# Fitting a nanobody to a TetR family regulator

The binder covers a largely helical surface of a TetR family transcriptional regulator from Celeribacter, where nonpolar side chains lie beside acidic ones and a helix runs into a loop. All structures and effects described here come from computation, not experiment.

Target sequence: MTKAKSRRVGRPEGQRNLADLILDRAEILFAEQGYSGTTLRQVADAADVTSAMTAYYFRNKENLFREVFLRRGLDVAQQRMDRLADLGETGGVSIEALVRAFLEPSSKLRKSAQGRAFLRLHARLHMEPEPLSYALRREVYDLSTRAYVEAISALLPDQPERRIYQKMSLMVGAYLYAFSDTNRLKELAMAEDATDDLLETTVAFGVGGFLA

Starting nanobody: QVQLQESGGGLVQAGGSLRLSCTTSGFIFAVYRMSWFRQAPGEEREFVGEIRPRGGHTRYADSVKGRFTISRDNAKNTFYLQMNSLKTEDTAVYYCARGFFFGGGSYSAGGYDPWGQGTQVTVSS

The two are predicted to dock like this:
């Protein structure tokens, strides 16, 4: 959109790196302050660029928010699809293997502050009844989630597919709460190690839920 | 919605070759097992072969082993049946079908949804 302002000979890649920096800073701010509580000026300041530069790359706050979510969310969805394809290729698919393949890409985000910011942002998105939130979830997750539901349903012929969708919805709610770094679990357990092995516990919970 | 469309059928002399295509839409093709079936008049549909999501594993009915080859192009959401050394016994309507995963679910219960509309292959002597 605003690439015409970047007329240096042989240097188009540097501008993509600056766009990624703006996205990183925006991701943190949106996670901490929410969509409504974040301004383009705050993002520009955090990225050490002008508000005009942020608008140059992203036009407005809505598009910036969209690009923040799509960047990380599409990567998670792609990792889920790659894992599902590998499971289908090698055979020996179990409910546990499917649940783990679904959860691990999101669990890996817990390893960095940037990834934890995205998890919090994603959890917020599920609680917001806004059209943008619905559109982003649909665009990013619907096809991959349907593929996982179909695979799980194929292993559980005694359950109608409707019930597998319901259980998937419950597992998504559970992992978004568990992985979103709310500190609630450490507070309840009164233990700093309360999130140790959280992936394994969440996998077991999901497997148990599908099998019930 | 989810659609499968076969093409490439026709009339061919015994000993000849044909290549069938199945083009798909409305689902993430790259994660599904895909199969070819055929049906001669008055007979039940017969399994021809299957291909797994990455294309590294295939299986064939004994009647077509060594003559038929299945391949897929995940970038084009398409998979193929190369039929060589055709016999009059290969005359049938050929169907592509999306498989579910193995393991006791819908695969075990008759196992394919959706099916294409079919393409006629006629092998003359």
């Amino acid at each position: 959109m605003t690439k015409a302002k970047s007329r240096r000979v042989g240097r188009p890649e540097g501008q993509r790196n600056l766009a990624d920096l703006i996205l990183d800073r925006a991701e943190i701010l949106f996670a901490e302050q929410g969509y409504s509580g974040t301004t383009l000026r705050q993002v520009a300041d955090a990225a050490d660029v002008t508000s005009a530069m942020t608008a140059y790359y992203f036009r407005n706050k809505e598009n910036l928010f969209r690009e923040v979510f799509l960047r990380r969310g599409l990567d998670v969805a792609q990792q889920r699809m790659d894992r599902l394809a590998d499971l289908g290729e090698t055979g020996g698919v179990s409910i546990e293997a499917l649940v783990r393949a679904f959860l691990e890409p999101s669990s890996k985000l817990r390893k960095s502050a940037q990834g934890r910011a995205f998890l919090r942002l994603h959890a917020r998105l599920h609680m917001e009844p806004e059209p943008l939130s619905y559109a982003l979830r649909r665009e990013v997750y619907d096809l991959s989630t349907r593929a996982y539901v179909e695979a799980i349903s194929a292993l559980l012929p005694d359950q109608p597919e409707r019930r597998i969708y319901q259980k998937m919805s419950l597992m998504v709610g559970a992992y978004l709460y568990a992985f979103s770094d709310t500190n609630r679990l450490k507070e309840l357990a009164m233990a700093e190690d309360a999130t140790d092995d959280l992936l394994e516990t969440t996998v077991a919970f999901g497997v148990g839920g599908f099998l019930a | 919605q989810v659609q499968l469309q076969e093409s490439g059928g026709g009339l061919v002399q015994a000993g000849g070759s044909l290549r069938l295509s199945c083009t798909t839409s409305g689902f993430i093709f790259a994660v599904y097992r895909m199969s070819w079936f055929r049906q001669a008049p008055g007979e039940e549909r017969e399994f021809v072969g299957e291909i797994r999501p990455r294309g590294g594993h295939t299986r064939y009915a004994d009647s077509v082993k060594g003559r038929f080859t299945i391949s897929r192009d995940n970038a084009k959401n398409t998979f193929y049946l190369q039929m060589n050394s055709l016999k009059t016994e290969d005359t049938a309507v050929y169907y592509c079908a999306r498989g579910f995963f193995f393991g006791g679910g819908s695969y075990s219960a008759g196992g394919y949804d959706p099916w294409g509309q079919g393409t006629q292959v006629t092998v003359s002597s």

Numbering is sequential along each chain, without an antibody scheme. The binder's CDR1 and CDR3 loops cover the area around target M81, L84 and A151, while CDR2 gathers around target E89. Each design mutates the binder and is compared with the parent sequence, the best so far. Mutations carry forward only where stated.

## 1. P53L

P53 in CDR2 rests against target A85 and G88. With leucine, predicted affinity decreases sharply. The model finds no reliable binding mode, suggesting that this spot needs proline's compact shape or rigid backbone.

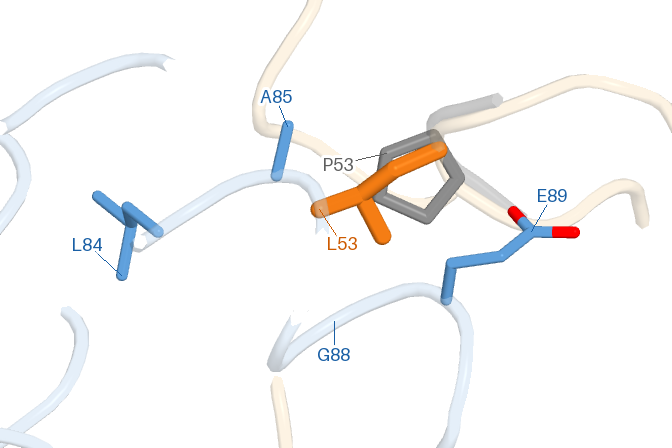
P53L is overlaid on the parent pose, with the old side chain gray, the new one orange and target L84, A85, G88 and E89 blue. These views use one predicted model apiece and draw its polar contacts as dashes; the text follows the consensus of the predictions, so the two can differ.

## 2. R33Q

R33 in CDR1 only grazes target G88. The glutamine design performs about as well as the parent sequence in silico. Q33 makes no persistent contact, so this position probably contributes little.

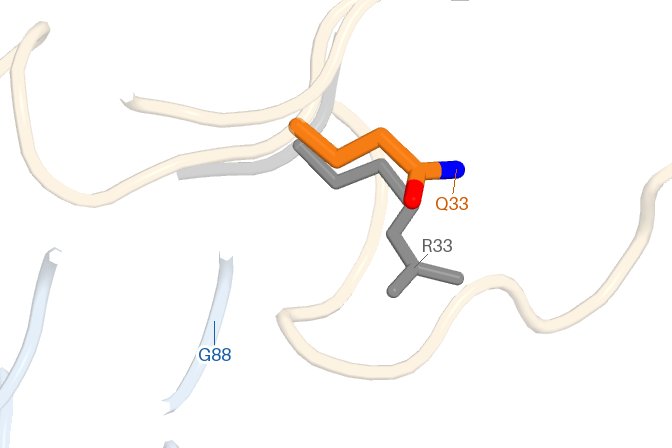
R33Q is shown beside target G88.

## 3. F101V

F101 in CDR3 lies against target L84 and A151. Predicted affinity is essentially unchanged with valine. V101 reaches both residues, and binder F102 gains contact with target L84 and L87, perhaps compensating for the lost ring.

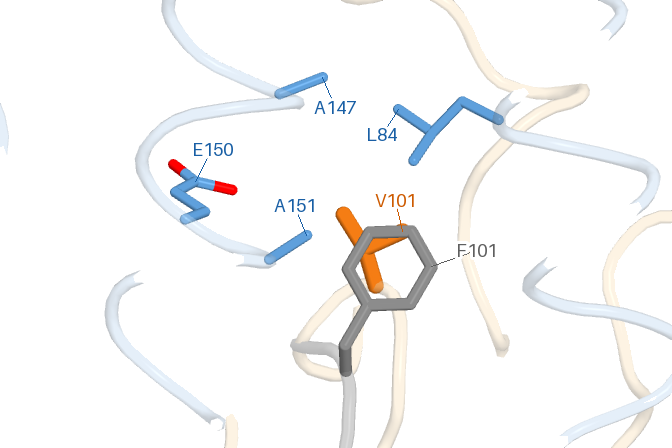
F101V is shown near target L84 and A151, with the parent overlaid on the new pose.

## 4. R54K

R54 in CDR2 forms a salt bridge with target D86, hydrogen bonds to the D82 backbone and touches A85 and E89. Lysine is predicted to bind about equally well. It loses the D82 bond but keeps the salt bridge, which suggests that a long, positive side chain is the main requirement.

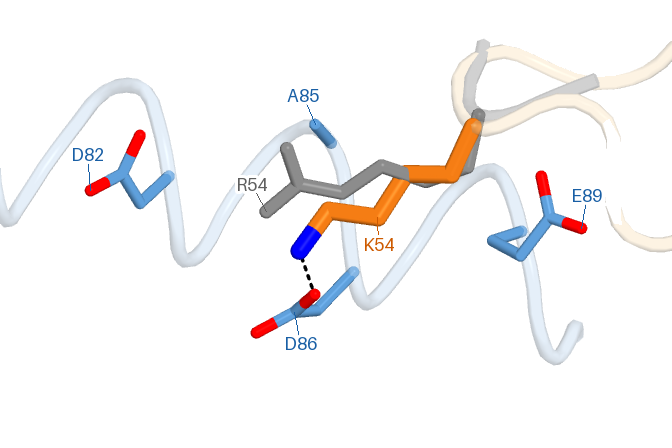
R54K appears with target D82, A85, D86 and E89.

## 5. G103Y

G103 in CDR3 has no lasting contact with the target. The tyrosine design underperforms in silico. Y103 adds packing against target G91, so the contacts do not explain the decline; the loop may need glycine's flexibility.

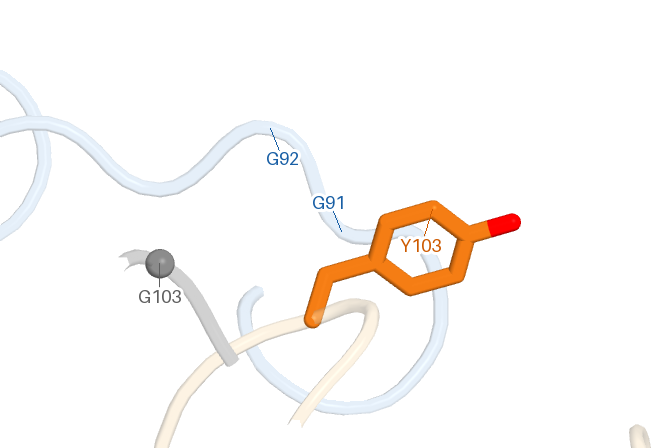
G103Y is shown near target G91 and G92, with the parent overlaid on the new pose.

## 6. G56K + F101I

G56 in CDR2 makes a backbone hydrogen bond to target E89, while F101 touches target L84 and A151. Predicted affinity increases, and this design becomes the parent sequence.

K56 keeps the backbone bond and packs against E89, bringing positive charge near an acid. I101 meets target L84, A147 and E150, and binder F102 settles against target L84 and L87. Either the charge or the repacking could account for the gain.

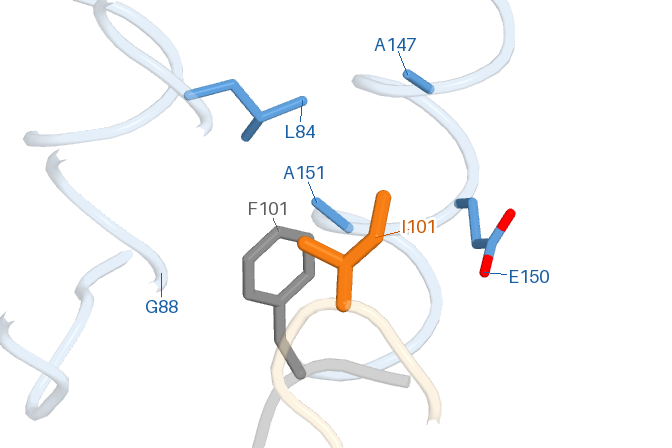
F101I is shown among target L84, A147, E150 and A151.

## 7. R52M + R54G

R52 in CDR2 lies along target E89 and hydrogen bonds to its backbone, while R54 pairs with target D86. The double mutant is far less likely to bind, by the model, and has no dependable pose. Removing both positive charges from an acidic site is a plausible cause, although this design cannot separate the mutations.

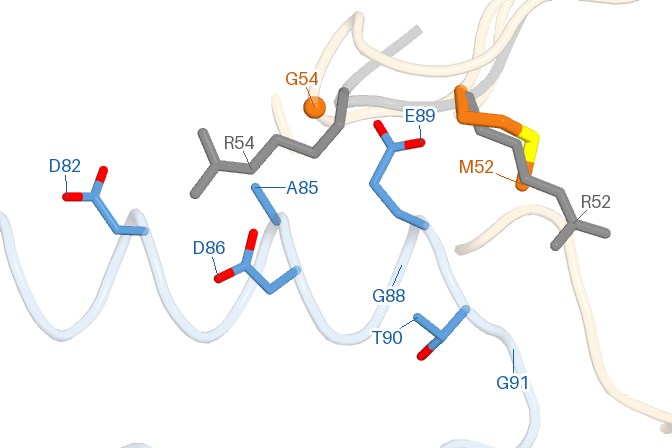
R52M + R54G is shown with target D82, D86, E89 and T90.

## 8. P53Y + F102V

P53 sits on target A85 and G88, and F102 in CDR3 nestles among target L84, L87, G88, V93, L98 and A151. This design underperforms severely in silico. No convincing complex emerges. Given design 1, bulk at position 53 is the likelier cause, but F102V may contribute.

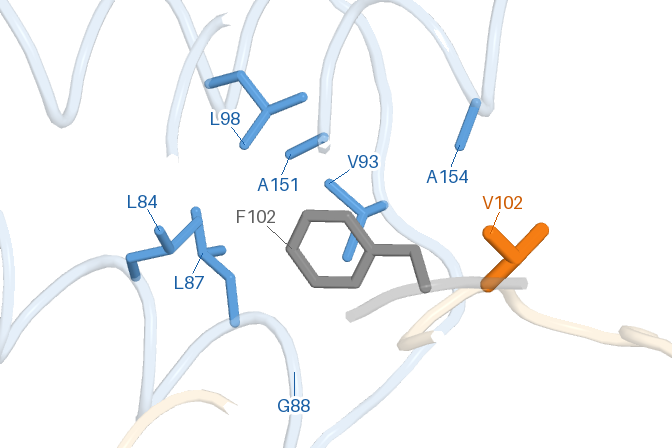
F102V is overlaid on the parent pose among target L84, L87, V93, L98 and A151.

## 9. K56G + H57T

K56 packs against target E89, and its CDR2 neighbour H57 hydrogen bonds to that residue's side chain and backbone. The design is predicted to bind more weakly. Both new residues still bond to E89, but the lysine packing, the bond from position 57 to the target backbone and a backbone bond from binder G55 disappear. The loop's grip on E89 probably loosens.

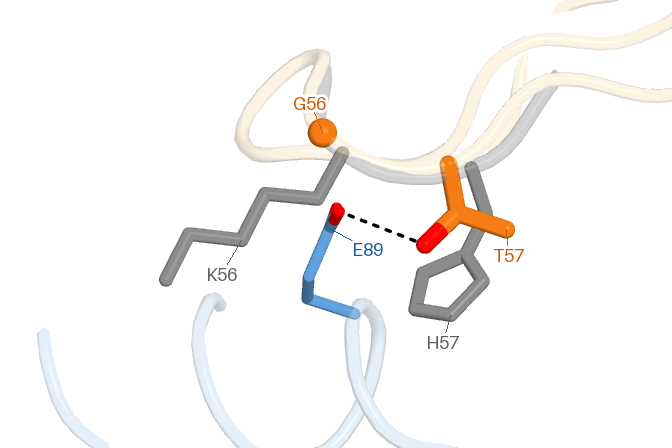
K56G + H57T is shown around target E89.

## 10. R54S

R54 supplies the salt bridge to target D86 and the bond to the D82 backbone. Serine brings a large decrease in predicted affinity. The model can no longer place the binder reliably. Since lysine is tolerated, serine presumably lacks the necessary reach and charge.

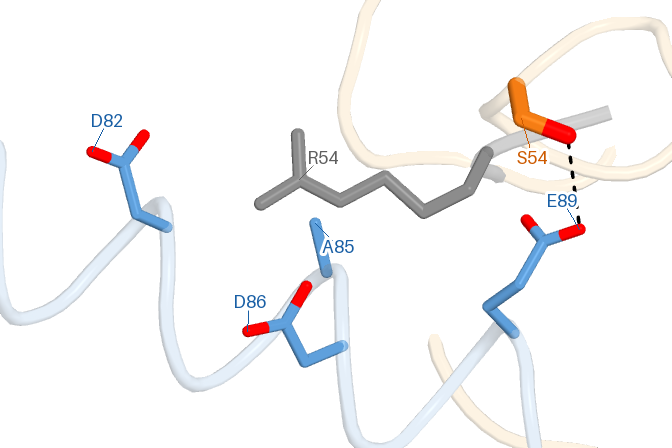
R54S appears with target D82, A85, D86 and E89.

## 11. V31I

V31 in CDR1 touches target M81, L84 and A85. In silico, isoleucine roughly matches the parent sequence. I31 retains only the M81 contact, so the extra carbon appears tolerated without improving the fit.

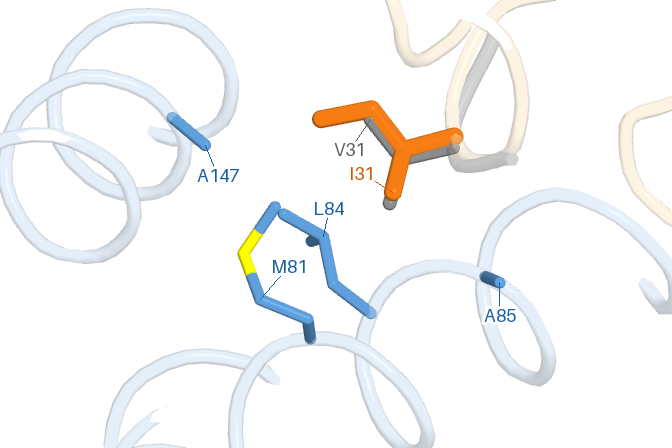
V31I is shown beside target M81, L84 and A85.

## 12. Y32F + K56S

Y32 in CDR1 leans on target E150 and hydrogen bonds to it, while K56 lies against target E89. Predicted affinity decreases steeply, and the binder's placement becomes uncertain. Phenylalanine lacks tyrosine's hydroxyl and serine lacks lysine's length and charge, so the hold on either glutamate, or both, may fail.

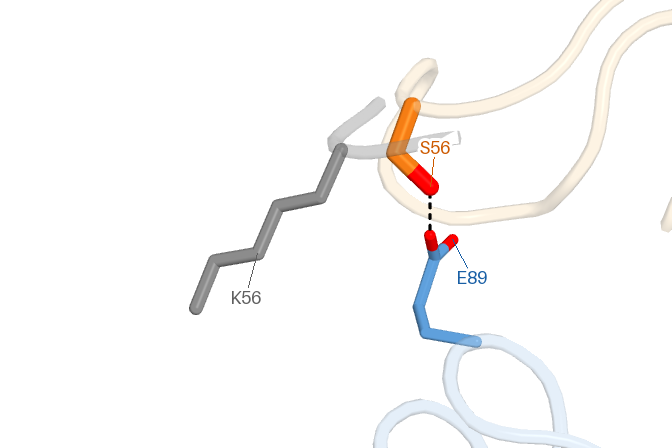
K56S is shown next to target E89.

## 13. F102A

The ring of F102 contacts a nonpolar patch that includes target L84, L87, V93, L98 and A151. The alanine design outperforms in silico and becomes the parent sequence.

A102 touches only V93, but binder R52 gains a hydrogen bond to the target T90 backbone, and binder I101 reaches A151. A smaller side chain may let the surrounding loops seat better, outweighing the lost packing.

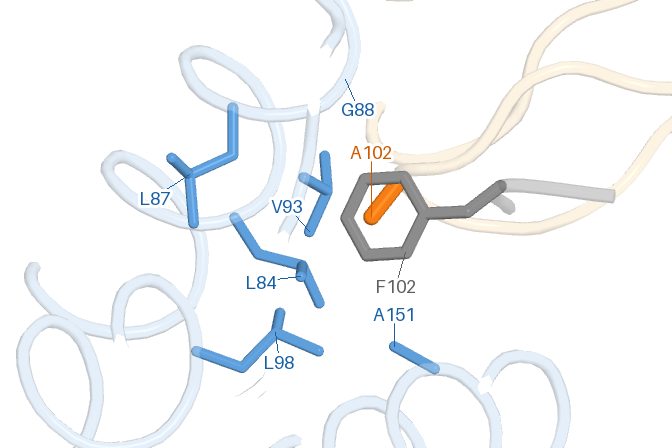
F102A is shown among target L84, L87, V93, L98 and A151.

## 14. R98H + A102L

In CDR3, R98 brushes target E150 and A102 touches target V93. By the model, this design is less likely to bind. H98 has no stable contact, and although L102 adds target A151 and L155, binder I101 loses A151. Renewed bulk may displace I101, but the loss of arginine could also matter.

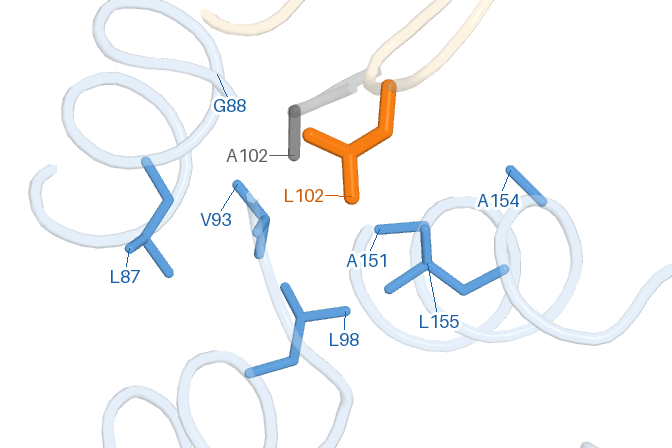
A102L is shown near target V93, A151 and L155.

## 15. I28Y

I28 in CDR1 rests on target M81 and L143. The tyrosine design is predicted to bind more tightly and becomes the parent sequence. Y28 keeps both contacts and adds a hydrogen bond to target Q78. The likely advantage is a ring that covers the nonpolar patch while its hydroxyl reaches a polar neighbour.

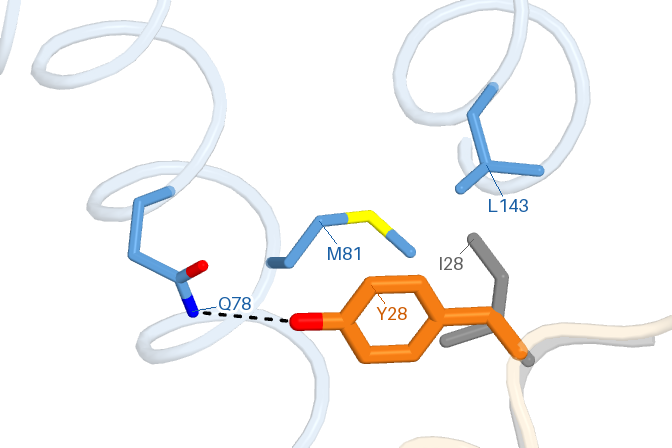
I28Y appears with target Q78, M81 and L143.

## 16. H57T

H57 hydrogen bonds to the side chain and backbone of target E89. Predicted affinity hardly changes with threonine, so the parent sequence keeps histidine. T57 gives up a bond to the target backbone but otherwise still engages E89. This points to K56G as the costlier mutation in design 9, although the parent sequences differ.

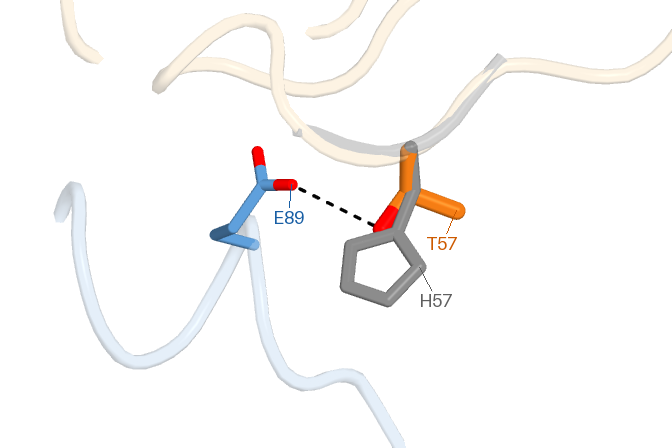
H57T is shown beside target E89.

## What this target wants from a binder

The best design is design 15, which carries I28Y + G56K + F101I + F102A and far outperforms the starting nanobody in silico.

Final sequence: QVQLQESGGGLVQAGGSLRLSCTTSGFYFAVYRMSWFRQAPGEEREFVGEIRPRGKHTRYADSVKGRFTISRDNAKNTFYLQMNSLKTEDTAVYYCARGFIAGGGSYSAGGYDPWGQGTQVTVSS

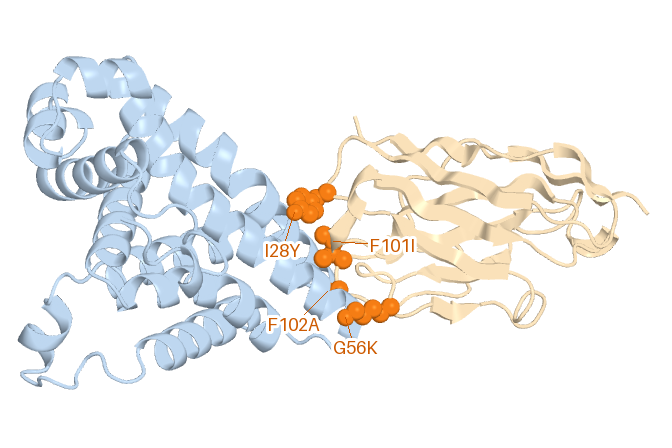
The final complex shows the target in pale blue and the binder in pale orange, with the mutated side chains as orange spheres.

The predictions favor a positively charged CDR2 facing target D86 and E89. On the binder, this means arginine or lysine at 54, proline at 53, probably R52 and K56, and a hydrogen bonding residue such as histidine or threonine at 57.

In CDR1, they favor tyrosine at 28 to reach target Q78, valine or isoleucine at 31 against target M81, and probably Y32 for its bond to target E150. In CDR3, they favor a nonpolar residue at 101 against target L84, followed by small residues: alanine at 102 and glycine at 103.

They argue against bulk at binder positions 53, 102 and 103, a short neutral residue at 54, and giving up Y32 and K56 together. A side chain that touches more of the target does not necessarily raise predicted affinity, so its effect on its neighbours also deserves attention.